Designing a nanobody against a Reichenbachiella lipocalin-like protein

The target was a lipocalin-like domain-containing protein from Reichenbachiella, possibly a single domain of it: MKKLNSKVKYTVLGLIAILVAVSMSSCDDETELEVKLFIEGTWNATSVTGGVSDDDGDGVSGTDEDPDWSITFNDDSYTVDGDAIIEGNGSYTVDGDKITLDPENGSPTSWKVEDINADYMRASYTDEGDDGSATIEIEFDKQ

The starting nanobody, numbered sequentially along its chain, was: QVQLQESGGGLVQPGGSLRLSCAASGTLKSIIAMGWYRQAPGKERELVASIIGRILTLYAESVEGRFTISRDNVKNTLYLQMNSLKPEDTAMYYCRDILGSSWGQGTQVTVSS

A model of the two together, with the target as the first chain:
Amino acid sequence: MKKLNSKVKYTVLGLIAILVAVSMSSCDDETELEVKLFIEGTWNATSVTGGVSDDDGDGVSGTDEDPDWSITFNDDSYTVDGDAIIEGNGSYTVDGDKITLDPENGSPTSWKVEDINADYMRASYTDEGDDGSATIEIEFDKQ
Amino acid sequence: QVQLQESGGGLVQPGGSLRLSCAASGTLKSIIAMGWYRQAPGKERELVASIIGRILTLYAESVEGRFTISRDNVKNTLYLQMNSLKPEDTAMYYCRDILGSSWGQGTQVTVSS
């Protein structure tokens, strides 16, 4: 019984954990749980892609493939090390798939978490104005 | 709410350099997209360079490698360093908050022998 059920228990427990996770993944609450599960720690930026466009159809875009900065999330605060596009240090909140960064000096920004797991995050920022828009997408690896 | 004032234009020979300045005033967002446009006689205005926040620089293909956009956060000033200037760079140059609706008066750059 123990020997047979040990191998089956690990497989069944693994399948139950997967099925429970799938069953709980039904809306923005699952995305928020994933963000909260993985966000704490230090993330090294590995790619920063930016683009701007205006209503006249002009635009420029580009990617920094070798950024040299990191962001650390701890409890309800964040810090930035290096010359980042993100203003730090400050507080953060999570609401659904959004992280709002509220720097001590500067304006708050809201970042959509496009993808996150234990090793990787991709987040985006969009600002739209009267005559144009700006977008930023950042990829991170966890330290 | 950002007010912008361009300066630094002038007359220069082909192959020369100029540095344009843009003094910004008012409250700036943590991430703001600033840029330089140019308009040559008889042409439509075109975006040639942008900086997002303090460090993410973006360029039109026609100026990449020759122009450098930068920002001095202490002076709240946007710069465009223009090297290896060509006659086709002759234009009125404008700095702008790209998402904003207002245009300044600009600064003239003339590249001529």

Every structure and binding effect described here is a computational prediction, not a measurement.

The first step made the CDR2 substitutions I55M/L56T. I55 lay against target D83, A84 and I85, and L56 against target V48 and I85. The pair was predicted to underperform the starting design by a wide margin. No reliable binding pose emerged, so neither substitution could be singled out.

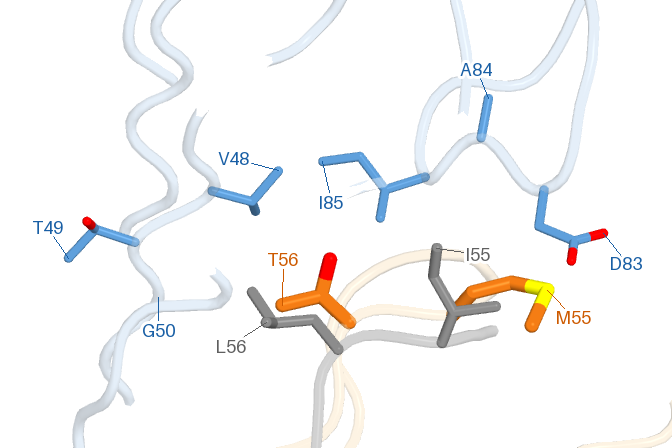
I55M/L56T near target V48, D83, A84 and I85, with old side chains gray, new ones orange and target residues blue. Throughout, dashed lines are the polar contacts of just the one model drawn; the discussion ignores those that don't recur across predictions.

Step two, L56I/R96Q, altered the same leucine and a CDR3 arginine that formed a salt bridge with target D131. Built into the starting design, it loosened predicted binding severely. The pose was uncertain; losing the charge pair may have contributed.

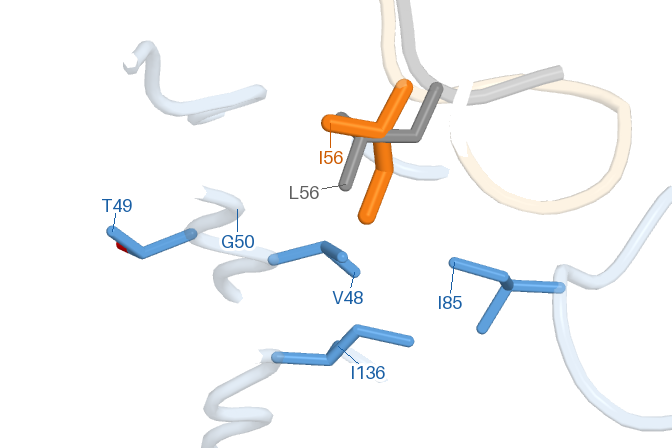
L56I laid onto the earlier pose, near target V48, I85 and I136.

Step three, I55H/L56R, returned to the pair covering target V48 and D83 to I85. The modelled complex weakened greatly, with no dependable pose. Arginine may be a poor partner for valine and isoleucine, but histidine's share was unknown.

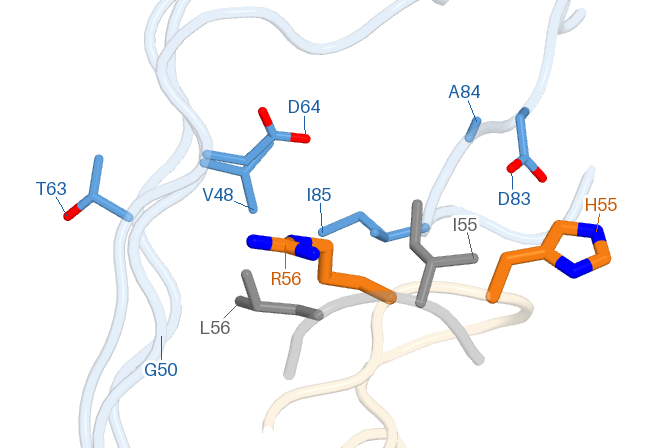
I55H/L56R near target V48, D83, A84 and I85.

Step four was I31T/R54K/S101Y. In CDR1, I31 nestled against target T109, W111, Y125 and I136. R54 paired with target E87, and S101 in CDR3 grazed target D130 and D131. This set was predicted to fall far short of the starting design. Y101 rested on target D131, but T31 only brushed target Y125, K54 found no steady partner, and nanobody K29 lost its salt bridge to target D127. Giving up hydrophobic and charged contacts together probably outweighed the gain.

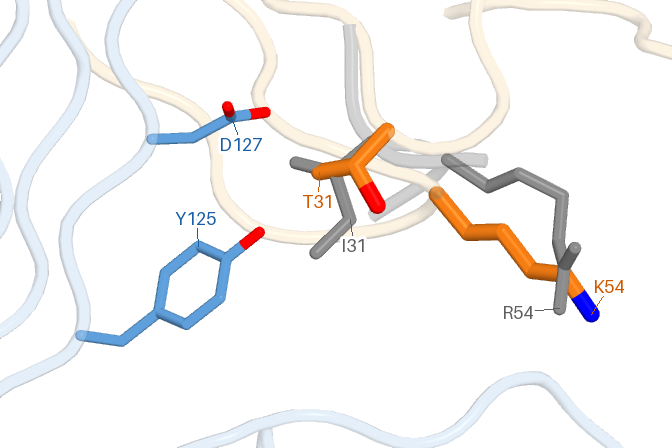
I31T/R54K, with the old binder laid onto the new pose, near target Y125 and D127.

Step five, G100K, replaced a CDR3 glycine that scarcely reached target D131. It loosened predicted binding sharply. The lysine formed no salt bridge, while nanobody K29 and S30 lost their links to target D127, E87 and S107. These distant losses suggested a shifted fit, perhaps because the loop needed glycine's flexibility.

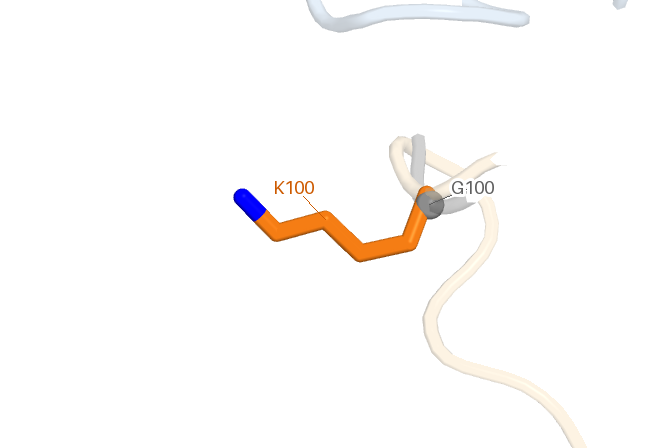
G100K, with no target residue close enough to be drawn.

Step six was K29N/I52S/G100N. Besides that glycine, it changed K29, the partner of target D127, and I52 in CDR2, which sat on target G50, V52, I85 and I136. The computed complex became much weaker and had no trustworthy pose. Removing a charge pair, shrinking a hydrophobic side chain and replacing glycine were all plausible causes.

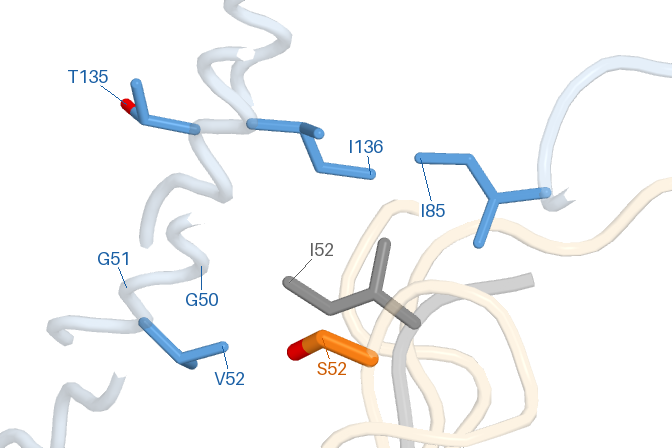
I52S near target G50, V52, I85 and I136.

Step seven, S50N/Y59M, changed two CDR2 residues with slight contacts: S50 with target V52 and V60, and Y59 with target V60. It was predicted to underperform the starting design badly. No pose was convincing, and the faint original contacts did not explain the loss.

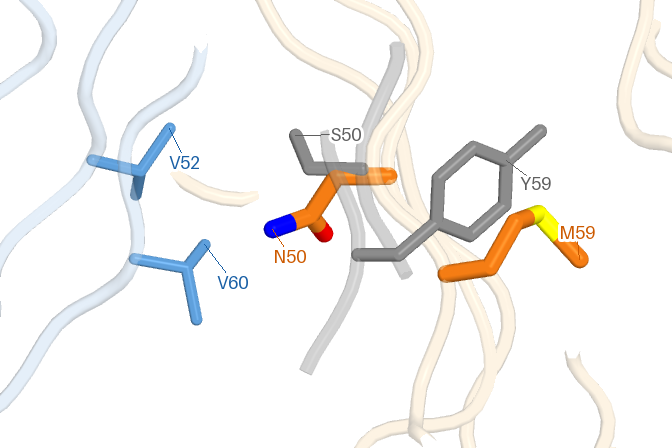
S50N/Y59M near target V52 and V60.

Step eight, S50D/R96G, revisited that serine and the arginine paired with target D131. Together they loosened predicted binding greatly. D50 pressed against target V52, G96 had no lasting contact, and nanobody E44 came near the like charges of target D56 and D58. Nanobody K29 also lost its salt bridge. Adding an acid while removing a base probably suited this acidic target poorly.

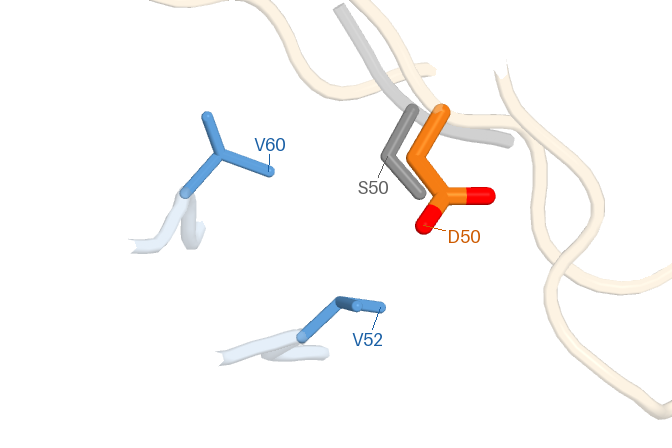
S50D near target V52 and V60.

Step nine, I55T, changed only the isoleucine lying on target D83, A84 and I85. Owing to this substitution, the modelled complex strengthened, and the variant became the current lead. T55 touched only target D83, while its neighbor R54 gained a hydrogen bond to the backbone of target A84. A smaller, polar residue may have suited this acidic loop and let the arginine settle.

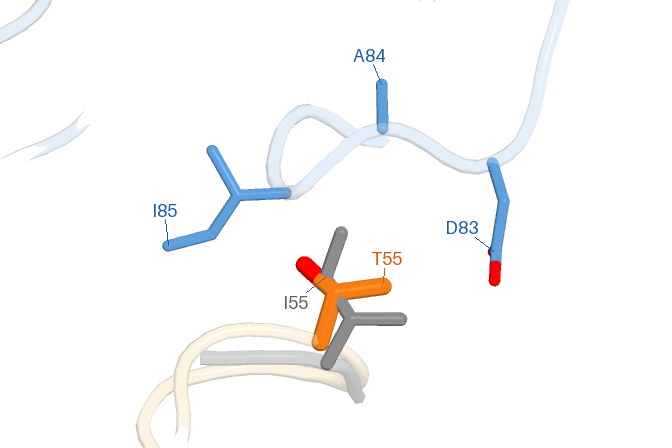
I55T near target D83, A84 and I85.

Step ten was S30N/T57G/L58N. S30 touched target E87 and hydrogen-bonded to target S107, T57 had no regular partner, and L58 in CDR2 covered target G50, G51, V60, S61 and G62. The set was predicted to trail the current lead by far. N30 still bonded to target S107, G57 stayed free of the target, and N58 bonded to the backbones of target G50 and G62. However, nanobody K29 lost its salt bridge and I31 left target T109 and W111. The new hydrogen bonds may have been a poor exchange for leucine's nonpolar cover.

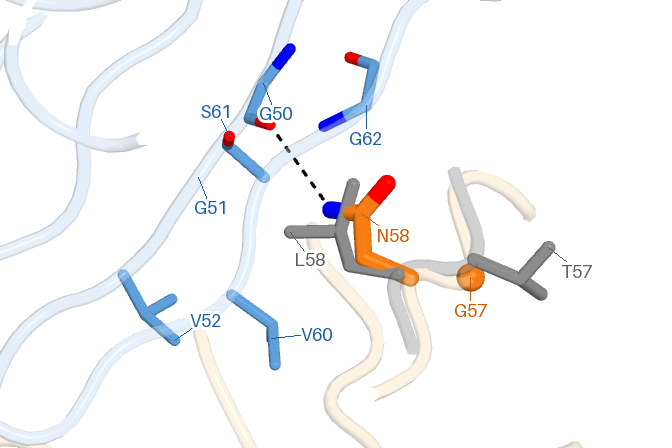
T57G/L58N near target G50, G51, V60, S61 and G62.

Step eleven, S50Y/L58A/Y59R, changed that leucine and the two residues grazing target V60. In the current lead, it loosened predicted binding drastically and left the pose unresolved. Alanine probably covered too little of the glycine-rich surface, though crowding by tyrosine was also possible.

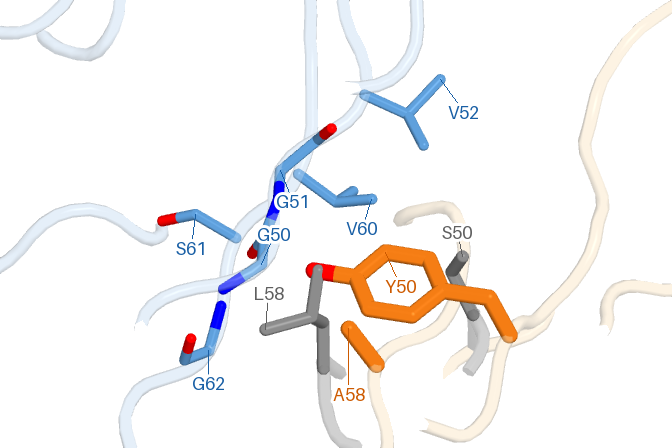
S50Y/L58A near target G50, V52, V60 and G62.

Step twelve tested L56I alone, where leucine met target V48 and I85. The computed complex weakened greatly, with no credible pose. Even moving a side-chain branch was costly in this background, for reasons the contacts did not reveal.

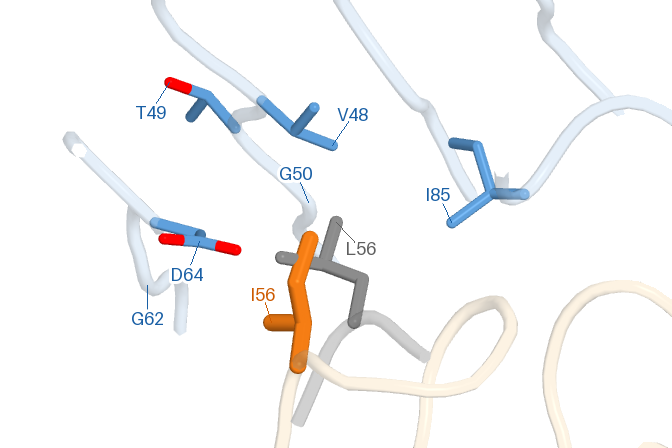
L56I near target V48, G50 and I85.

Step thirteen, S101N, replaced a serine in marginal contact with target D131. It was predicted roughly to match the current lead and was not kept. N101 hydrogen-bonded to target D131, but nanobody R96 lost its salt bridge to that residue, so the gain and loss may have cancelled.

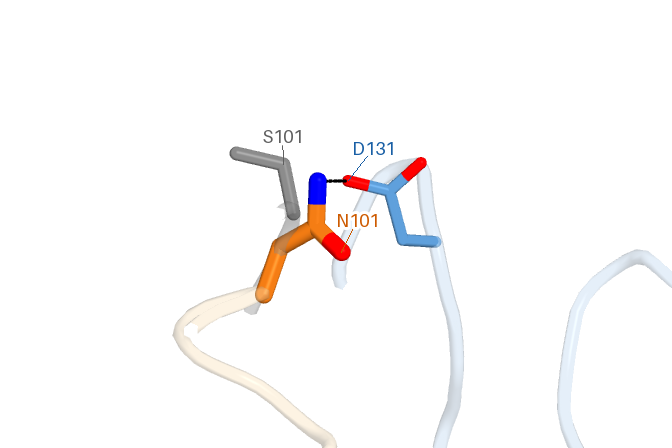
S101N, with the old binder laid onto the new pose, beside target D131.

Step fourteen was L58V/Y59L/L99S. L58 spanned the target's glycine-rich surface and Y59 skimmed target V60. L99 in CDR3 lay on target D127, G132 and S133, with backbone bonds to target D130 and D131. These substitutions loosened predicted binding considerably. V58 reached only target V60 and S61, and L59 had no steady contact. S99 bonded to target D127 and the backbone of G129, while nanobody R96 lost its salt bridge. Shortening both leucines probably sacrificed useful packing.

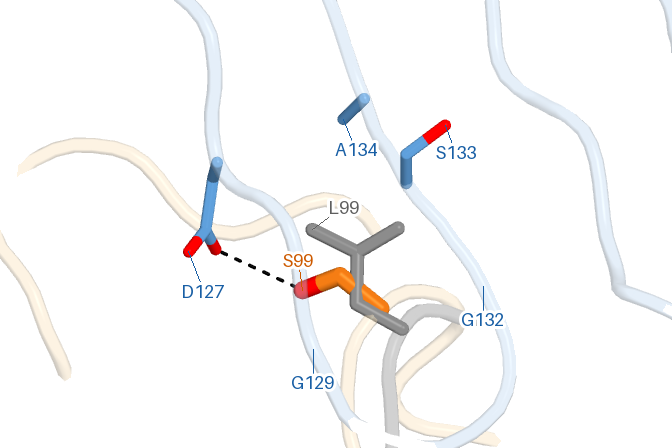
L99S, with the old binder laid onto the new pose, near target D127, G129, G132 and S133.

Step fifteen was S30N/I32N/S101N. S30 engaged target E87 and S107, I32 in CDR1 had no consistent partner, and S101 just reached target D131. With this set the modelled complex strengthened, and the variant became the current lead. N30 touched target E87 and G106 and bonded to the backbone of S107, while N32 and N101 made little or no contact. Nanobody S50 now packed against target V52, and L99 traded target G132 for A134. S101N alone had been about neutral, hinting at a role for the CDR1 changes, but neither was isolated.

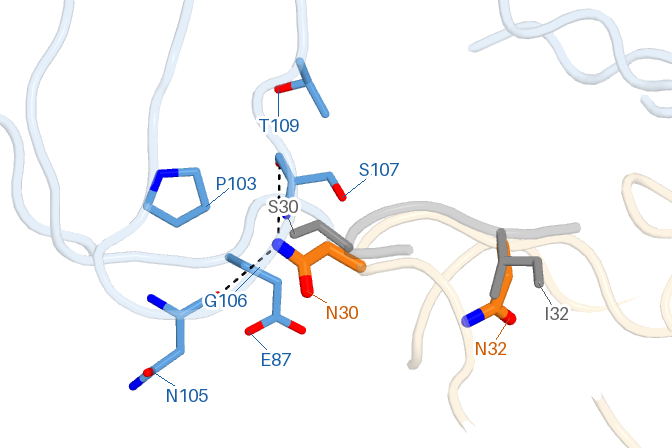
S30N/I32N near target E87, G106 and S107.

Step sixteen, L56I/T57R, changed the leucine on target V48 and I85 and its neighbor, which had no stable contact. The pair was predicted to outperform the current lead and was kept. I56 retained both contacts and added target I136, and nanobody A33 gained target V52, although N30 and I31 lost some contacts. R57 had no steady partner but may have offered general attraction to the acidic target. Since L56I alone had fared poorly earlier, its value apparently depended on R57, the three new asparagines, or both.

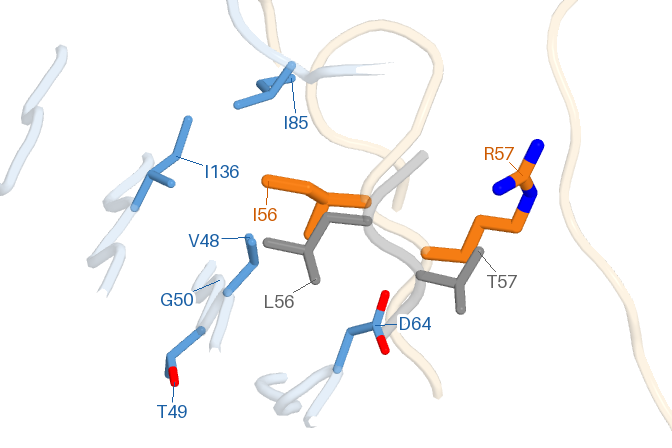
L56I/T57R near target V48, I85 and I136.

The best design overall carried S30N/I32N/I55T/L56I/T57R/S101N and was predicted to bind far better than the start, with a confidently modelled interface: QVQLQESGGGLVQPGGSLRLSCAASGTLKNINAMGWYRQAPGKERELVASIIGRTIRLYAESVEGRFTISRDNVKNTLYLQMNSLKPEDTAMYYCRDILGNSWGQGTQVTVSS

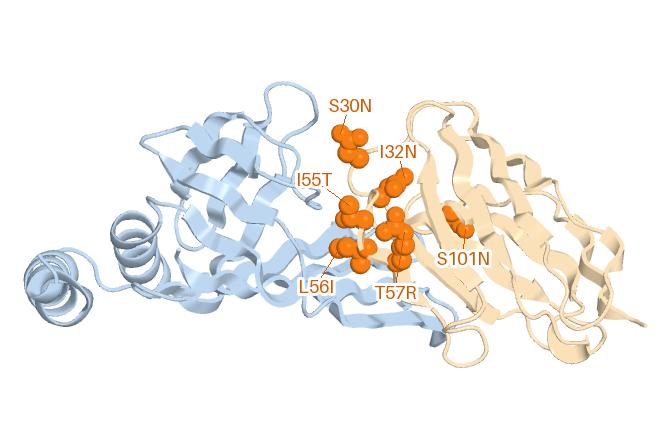
The final complex, with the target pale blue, the nanobody pale orange and the side chains that differ from the start as orange spheres.

For this target, the predictions favored nonpolar cover across its strands. Nanobody I52 and I56 covered the patch around target V48, V52, I85 and I136, and L58 spanned the glycine-rich surface beside it. A33, S50 and I98 also met target V52, I31 met target Y125, and L99 lay on target D127, G132 and S133.

Around that core, the predictions favored polar and basic partners for the target's aspartates. In the final model, nanobody T55 touched target D83 and N101 bonded to target D131. R54 and R96 had switched their salt bridges to target D83 and D54, respectively. The framework contributed too, with Y37 bonding to target D54 and the L47 backbone to target D58.

The predictions disfavored lysine at nanobody position 100, as well as variants that shrank I31, I52, L58 or L99 or removed either interface arginine, although that evidence came from combined substitutions. Position 56 did best with leucine or isoleucine, and the choice between them depended on the surrounding sequence.